Substitutions in a Nanobody Against the Methyltransferase TrmO

The target is tRNA (N6-threonylcarbamoyladenosine(37)-N6)-methyltransferase TrmO from Methanosarcinaceae, in a sequence that may be one domain of the protein.

Target sequence: MSENNNDISIVMHPIGFVNNSISGPASAREKKDTESLIVLNSEYAEGLDSITDFEKIQVFFYFHLSEGFSMMQKRRYDGKVAGVFASRSPKRPNGIGVTVVDLLKVDDNILHVKGLDAINGTPVLDIKPYIPQ

Starting nanobody sequence: QVKLEESGGGLVQAGGSLRLSCAASGRTSSIFLTGWFRQTPGKERELVAAIFWRDDSTHYADSVKGRFTISRDNAKSTVYLQMNSLKPEDTAVYYCAAFDTGSMRFYWGPGTQVTVSS

In silico complex, binder last:
Amino acid sequence: MSENNNDISIVMHPIGFVNNSISGPASAREKKDTESLIVLNSEYAEGLDSITDFEKIQVFFYFHLSEGFSMMQKRRYDGKVAGVFASRSPKRPNGIGVTVVDLLKVDDNILHVKGLDAINGTPVLDIKPYIPQ
Amino acid sequence: QVKLEESGGGLVQAGGSLRLSCAASGRTSSIFLTGWFRQTPGKERELVAAIFWRDDSTHYADSVKGRFTISRDNAKSTVYLQMNSLKPEDTAVYYCAAFDTGSMRFYWGPGTQVTVSS
């Protein structure tokens, strides 16, 4: 029997955070038409070069207020009990959220977006251009 | 684990100054970001200022730009909020919060009251 030390943890470092007027998860869906700022640490600002070639971007964020998860949950949009991966529930094994937003402008290390359903203070993990299939 | 404790709040006349401190203890080597938030009763908690620990870059809410300064003392794992030209509208409970990448969690202090009288 060999000692198993192949347990792998993946450590993610946020690149920034969300600044907006959305205070809680319940209001996030209702207020998604408001503008949010994505404030990056300045060391990542150079990575925004050419991001304005895209009208829409994907924002990957962490559900930092969510605790625990369930494999089966009632889906919000249709009320059906379904598996967590057939939903966008924050109560998931790894609390990663993703939202396609409108990119309004970029000011140095700050992205102005519309349609983000993340609450104020939410850590941002990554940004990618949205490329429709 | 990270523990945060705010200090420096109190009562001050409009136009005055206060300096808040947020002392971090525990495993502080993975702190990515510290922010100051404030909340008045019946209102939503709002971001006031934030500092990234890697390079000390900062961000401020529009309502406090030019009056408040966030800074960090590397040696003491302490973040400060210098609040100048205080207005009655700045009255709130001020919370510090730090995001730790080791646990992927925010840790919050218990808050400190700032009251600005006119």

Both the structures and the effect of each sequence change on binding were computed with a structure prediction model, not measured; residues are numbered sequentially along each chain.

1. The first round tested D55T, which put a small, neutral threonine in place of a negatively charged aspartate in the nanobody's second binding loop, CDR2. The change was predicted to stabilize the complex, and it became the running best. Asp55 had hydrogen-bonded to the target's Asn41, a loop residue. Thr55 kept that bond and also packed against Asn41 and Glu43 of the target. Nearby, the binder's Ser57 gained a hydrogen bond to the target's Ser42, while Arg54 lost its packing on Glu43. A likely reason for the gain is charge: Asp55 sat close to Glu43, which is also negative, and threonine removes that repulsion without giving up the bond to Asn41.

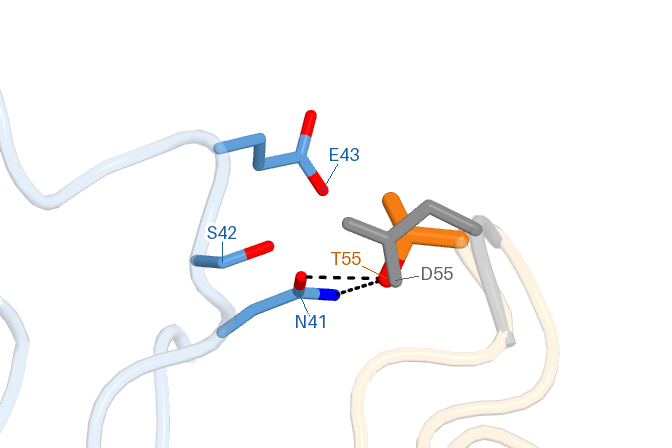
Close-up of D55T, with the old side chain in gray, the new one in orange and the target's Asn41, Ser42 and Glu43 in blue. Here and below, any dashes link polar atoms that lie close in one sampled model; only those that persist from model to model count as bonds in the text.

2. The second round moved to CDR3, where F106L exchanged an aromatic side chain for a smaller, branched one. Computed binding went down sharply, so the D55T design remained the running best. Phe106 had packed against the target's His64, in a loop, and Gly121, in a strand. The model gave no reliable placement for the leucine variant, so its contacts cannot be compared one by one. The loss may reflect the missing ring, since leucine is nonpolar too but cannot offer a flat aromatic face.

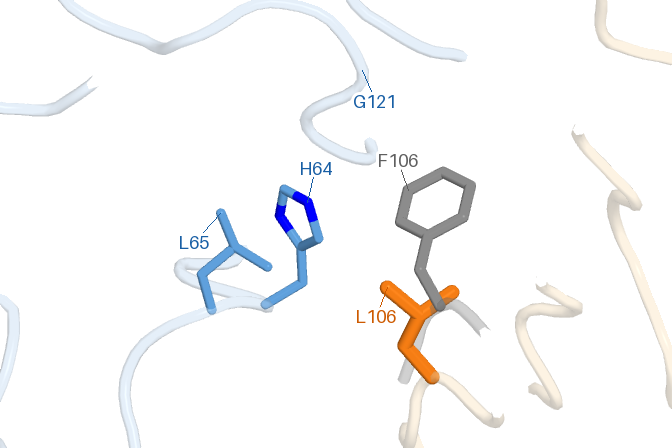
Close-up of F106L, with the target's His64, Leu65 and Gly121.

3. F106Y, at the same position, kept the ring and added a hydroxyl group. Predicted affinity rose by a large margin, and the design carrying D55T and F106Y became the running best. Tyr106 packed on the target's His64 and Gly121 just as Phe106 had, and its side chain also formed a hydrogen bond to the backbone of Gly121. That added bond is the only listed difference in contacts, so it is the probable source of the improvement: the hydroxyl gives the ring a polar partner while the packing stays in place.

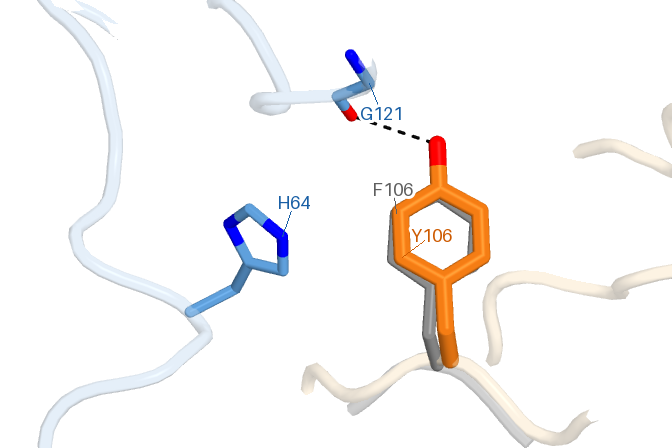
Close-up of F106Y, with the target's His64 and Gly121.

4. Next came F52L, in CDR2, again trading an aromatic ring for leucine. The variant fell far behind in the prediction and was not carried forward. Phe52 had reached four target residues: Gly16, Phe17, Leu40 and Asn41. Leu52 touched only Phe17 and Asn41. Two contacts appeared elsewhere, a hydrogen bond from the binder's His59 to Asn19 and packing of its Phe99 on Pro14, but they did not make up the difference. The simplest inference is that leucine is too small to cover the surface that phenylalanine covers.

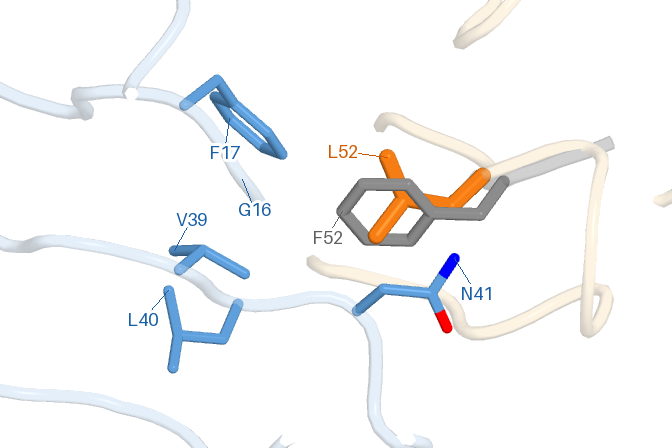
Close-up of F52L, with the target's Gly16, Phe17, Val39, Leu40 and Asn41.

5. T55H returned to the position changed in the first round and introduced a larger, ring-bearing polar side chain. Computed binding stayed about level, and the running best was kept. Thr55 had bonded to the target's Asn41 and packed on Asn41 and Glu43. His55 gave up Asn41 and instead both hydrogen-bonded to and packed on Glu43. Ser57 of the binder added packing on Asn41 and a hydrogen bond to the backbone of Ser42. One polar arrangement seems to have been exchanged for another of similar worth.

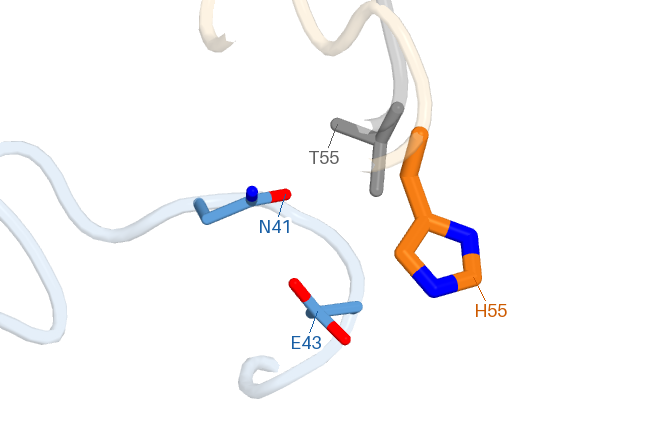
Close-up of T55H, with the target's Asn41 and Glu43.

6. T55I tried a nonpolar, branched side chain at the same place. It was predicted to destabilize the complex strongly, and Thr55 stayed. Ile55 still packed on the target's Glu43, but the hydrogen bond to Asn41 and the packing there were gone. The binder's Glu44 also lost its packing on Ser23, while Ser57 gained a hydrogen bond to the backbone of Ser42. Isoleucine is close to threonine in shape but has no hydroxyl, which suggests that a side chain able to hydrogen-bond matters beside Asn41 and Glu43.

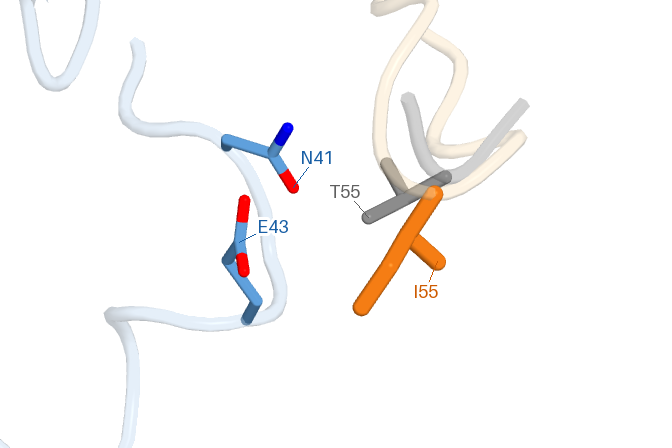
Close-up of T55I, with the target's Asn41 and Glu43.

7. L33V made a modest change in CDR1, shortening one nonpolar side chain to another. The prediction barely separated the two versions, and the running best was left as it was. Leu33 had packed on the target's Phe17, a strand residue, and Val33 did the same. Both side chains are nonpolar and neither is bulky, so either probably serves equally well against that aromatic ring.

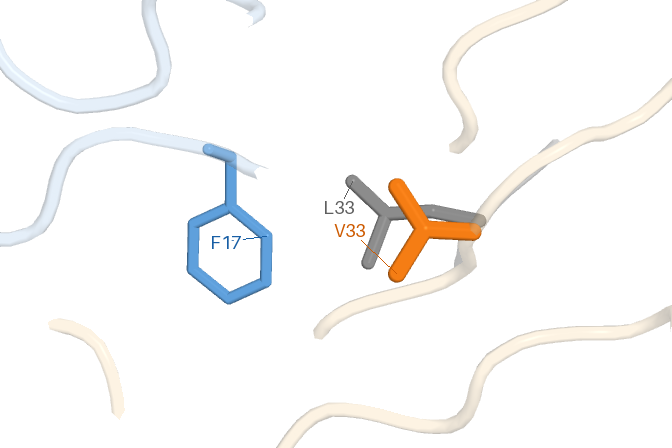
Close-up of L33V, with the target's Phe17.

8. Y106R placed a long, positively charged side chain where the tyrosine of round 3 had been. Predicted affinity fell steeply, and Tyr106 was retained. The tyrosine had packed on the target's His64 and Gly121 and hydrogen-bonded to the backbone of Gly121. For arginine no dependable pose emerged, so what replaced those contacts is unknown. Arginine can hydrogen-bond, but it has no aromatic ring and brings a charge, and either difference could account for the drop.

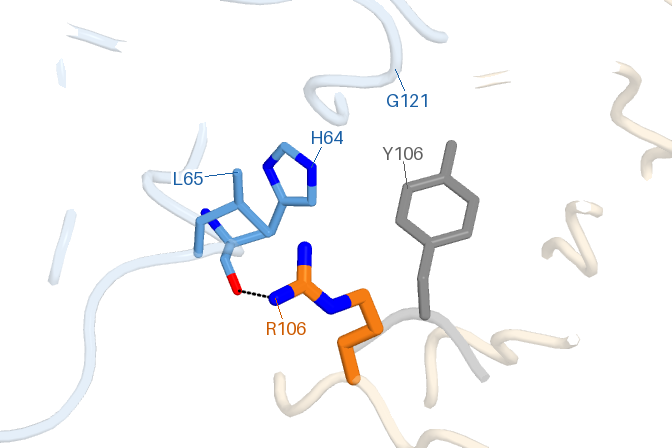
Close-up of Y106R, with the target's His64, Leu65 and Gly121.

9. F99Y, in CDR3, added a hydroxyl to an existing ring, the same chemical step as F106Y. This time the variant came out far behind in the prediction, and Phe99 was kept. The contacts do not explain why. Phe99 had packed on the target's Pro123, while Tyr99 packed on both Pro123 and Pro14, and the binder's Thr101 gained packing on His13. One possibility is that the new hydroxyl sits among nonpolar proline surfaces, where no hydrogen-bonding partner was seen for it.

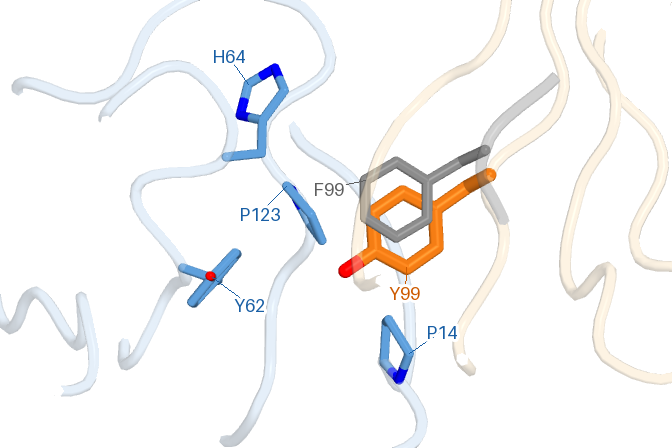
Close-up of F99Y, with the target's Pro14, Tyr62, His64 and Pro123.

10. M104E, also in CDR3, swapped a flexible nonpolar side chain for a negatively charged one. Computed binding dropped heavily, leaving the running best unchanged. Met104 had packed on the target's Tyr62, a strand residue. The glutamate variant could not be placed with confidence, so no contact can be assigned to it. A charged group is generally a poor substitute for methionine against an aromatic ring, which probably contributed to the loss.

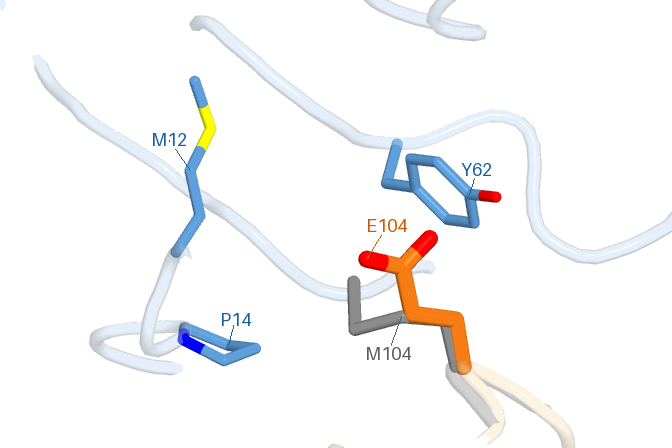
Close-up of M104E, with the variant laid onto the earlier design's pose and the target's Met12, Pro14 and Tyr62.

11. S57Y put a large aromatic residue in place of a small polar one in CDR2. The variant was predicted to bind less well, and Ser57 was kept. Ser57 had hydrogen-bonded to the target's Ser42. Tyr57 lost that bond but packed on Ser42 and Asn109 and formed a hydrogen bond to Asn109. By count of partners this looks like a gain, so the contacts alone do not account for the result. The tyrosine's bulk may have carried a cost that they do not show.

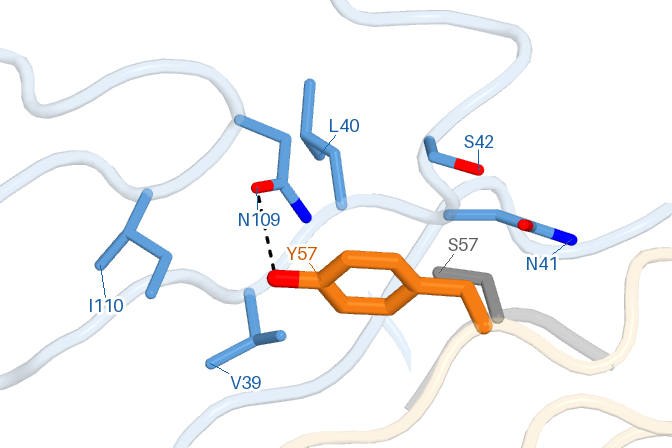
Close-up of S57Y, with the target's Val39, Leu40, Asn41, Ser42, Asn109 and Ile110.

12. Y106Q tested an uncharged polar side chain at position 106. It was predicted to weaken the complex greatly, so the design with D55T and F106Y was still the one to beat. Gln106 packed on the target's His64 and hydrogen-bonded to it, but both the packing on Gly121 and the bond to that residue's backbone were lost. Polarity by itself therefore did not replace tyrosine, and the likely shortfall is the ring, together with the reach to Gly121.

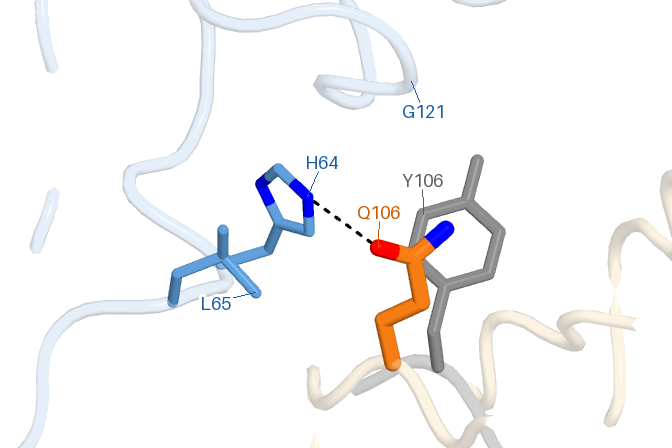
Close-up of Y106Q, with the target's His64, Leu65 and Gly121.

13. R54S, in CDR2, replaced a long, positively charged side chain with a short, neutral one. Predicted affinity rose, and the design with D55T, F106Y and R54S became the running best. Arg54 had formed a salt bridge with the target's Glu43, and Ser54 instead hydrogen-bonded to both Glu43 and Asn41. The binder's Ser57 shifted as well, exchanging its bond to the Ser42 side chain for bonds to Asn41 and to the backbone of Ser42. It seems that a compact set of hydrogen bonds more than repaid the loss of the salt bridge.

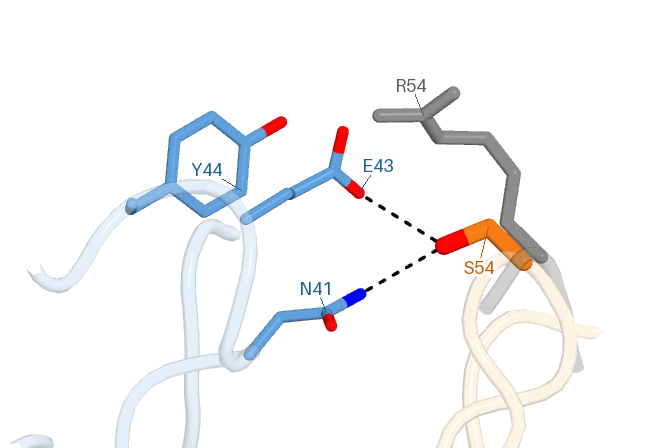
Close-up of R54S, with the target's Asn41, Glu43 and Tyr44.

14. T55Y brought a large aromatic side chain to position 55, now beside Ser54. The variant came out behind in the prediction, and Thr55 remained. Tyr55 packed on the target's Ser42 and Glu43 but lost both the hydrogen bond to Asn41 and the packing there. Neighbors in the binder rearranged: the backbone of Ser54 bonded to Asn41, and Ser57 packed on Asn41 and bonded to Ser42 but no longer to Asn41. Phe52 also lost its packing on Val39. Tyrosine is probably too bulky to take threonine's place next to Asn41.

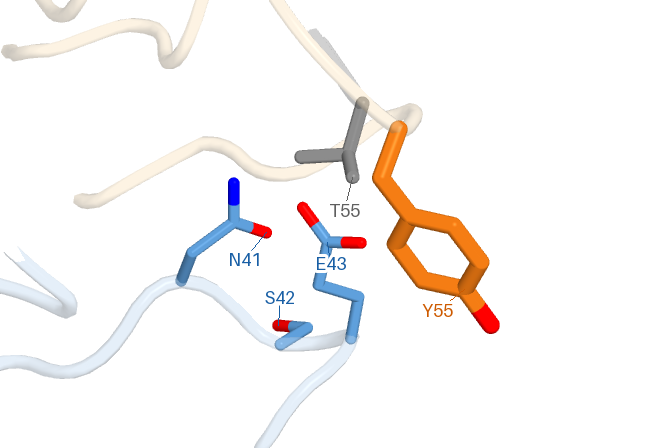
Close-up of T55Y, with the target's Asn41, Ser42 and Glu43.

15. T55H was then tried again, this time with serine rather than arginine at position 54. Here the change was predicted to destabilize the complex, where in round 5 it had made little difference. His55 packed on the target's Glu43 but formed no hydrogen bond to it, unlike in the earlier round. The bond from Thr55 to Asn41 was lost, as was the one from the binder's Ser57 to Asn41. With less polar contact to offset the missing threonine, a poorer result is understandable.

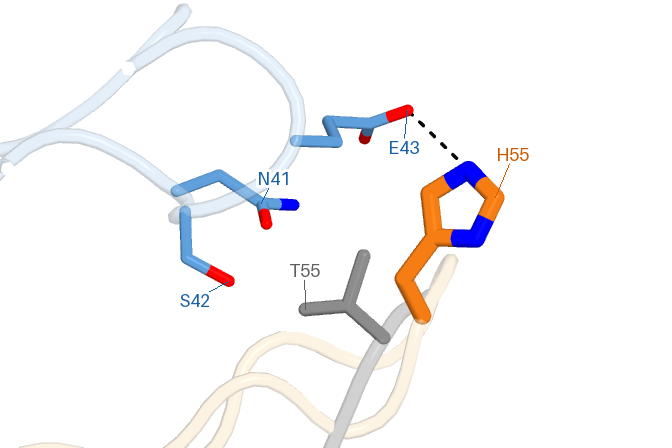
Close-up of T55H, with the target's Asn41, Ser42 and Glu43.

16. F52L was likewise repeated in the new background. Computed binding again went down by a large margin, and Phe52 was kept. In the running best Phe52 packed on Gly16, Phe17, Val39, Leu40 and Asn41 of the target, whereas Leu52 kept only Phe17 and Asn41. The binder's Ser57 gained a hydrogen bond to Ser42, and its His59 gained packing on Phe17. As in round 4, the smaller side chain probably leaves too much of the target's nonpolar surface uncovered.

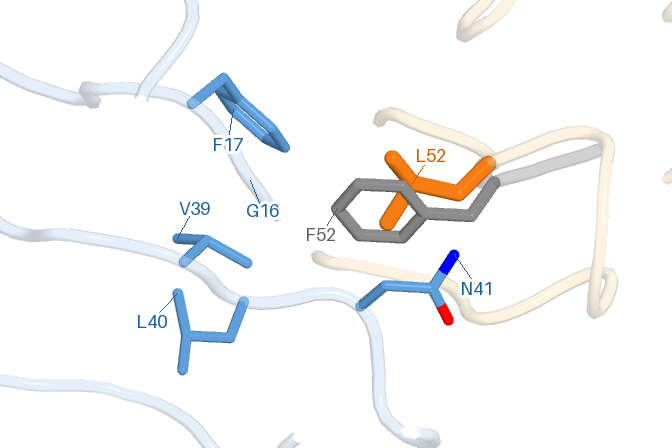
Close-up of F52L, with the target's Gly16, Phe17, Val39, Leu40 and Asn41.

17. F99M replaced the CDR3 phenylalanine with a flexible, nonpolar side chain that has no ring. The prediction put it far behind, and the running best did not change. Phe99 had packed on the target's Pro14 and Pro123. No trustworthy pose was obtained for Met99, so its contacts remain unknown. Because methionine is also nonpolar, the loss hints that the flat, rigid ring matters between these two prolines.

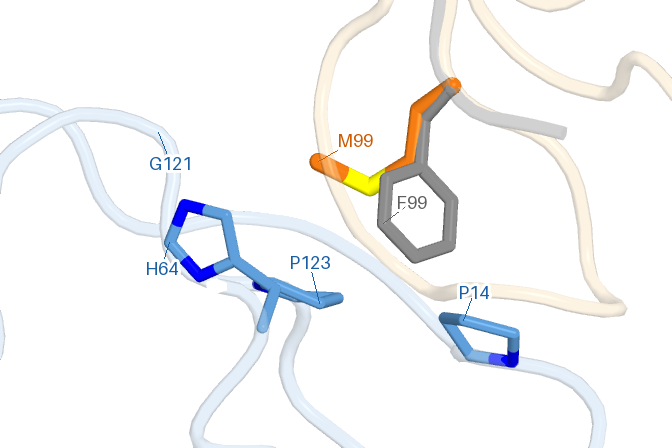
Close-up of F99M, with the variant laid onto the earlier design's pose and the target's Pro14, His64, Gly121 and Pro123.

18. F52W tested a larger aromatic side chain in the position where leucine had been tried twice. It was predicted to destabilize the complex severely, and Phe52 stayed in place. Trp52 still packed on the target's Phe17, Val39, Leu40 and Asn41, but not on Gly16, and the binder's Phe32 lost its packing on Gly16 too. Thr55 no longer packed on Asn41, and Ser57 traded its bond to the backbone of Ser42 for one to Ser42's side chain. A new salt bridge between the binder's Arg105 and the target's Glu67 did not compensate. Tryptophan's extra size is the likeliest problem.

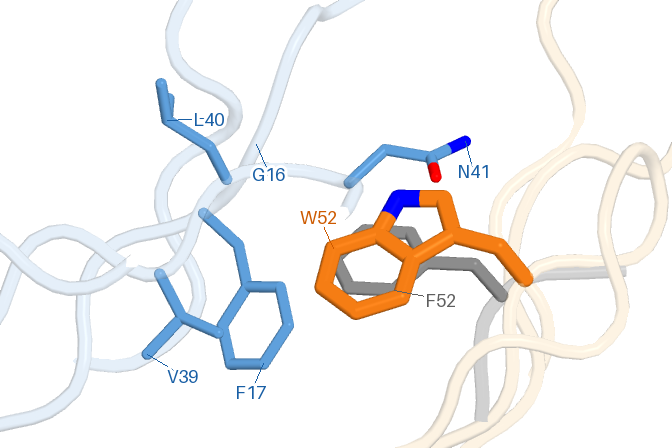
Close-up of F52W, with the target's Gly16, Phe17, Val39, Leu40 and Asn41.

The overall best was therefore the design from round 13, which carries D55T, F106Y and R54S and is predicted to bind far better than the starting nanobody.

Final nanobody sequence: QVKLEESGGGLVQAGGSLRLSCAASGRTSSIFLTGWFRQTPGKERELVAAIFWSTDSTHYADSVKGRFTISRDNAKSTVYLQMNSLKPEDTAVYYCAAFDTGSMRYYWGPGTQVTVSS

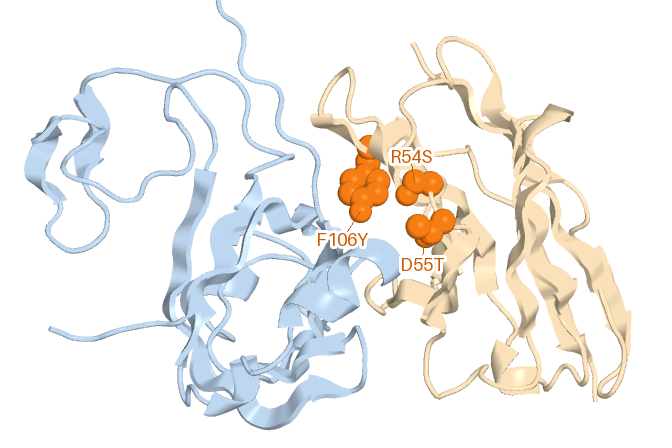
The whole final complex, with the target in pale blue, the binder in pale orange and the side chains that differ from the start as orange spheres.

What this target wants from a binder, as far as the predictions show, is a few well-fitted aromatic side chains beside a compact polar patch. At binder position 52, against the target's Gly16, Phe17, Val39, Leu40 and Asn41, they favor phenylalanine: leucine appeared too small and tryptophan too large. Position 99, facing Pro14 and Pro123, also favors phenylalanine, since both an added hydroxyl and the loss of the ring were costly. Position 106, near His64 and Gly121, favors tyrosine, which combines a ring with a hydrogen bond to the backbone of Gly121; leucine, arginine and glutamine each gave up part of that combination.

Around the target's Asn41, Ser42 and Glu43, the predictions favor small, neutral, hydrogen-bonding residues: serine at 54, threonine at 55 and serine at 57. Large aromatic residues at 55 or 57 and a nonpolar one at 55 are best avoided, and a negative charge at 55 is less favored so close to Glu43. Histidine at 55 depended on its neighbor, being neutral beside Arg54 and unfavorable beside Ser54.

Position 104, against Tyr62, favors methionine over glutamate, though no other nonpolar residue was tried there. Position 33, against Phe17, accepts leucine or valine. The remaining contact positions, including Phe32, Glu44, Leu47, Ala50, His59 and Thr101, were never varied, so their importance is still an open question.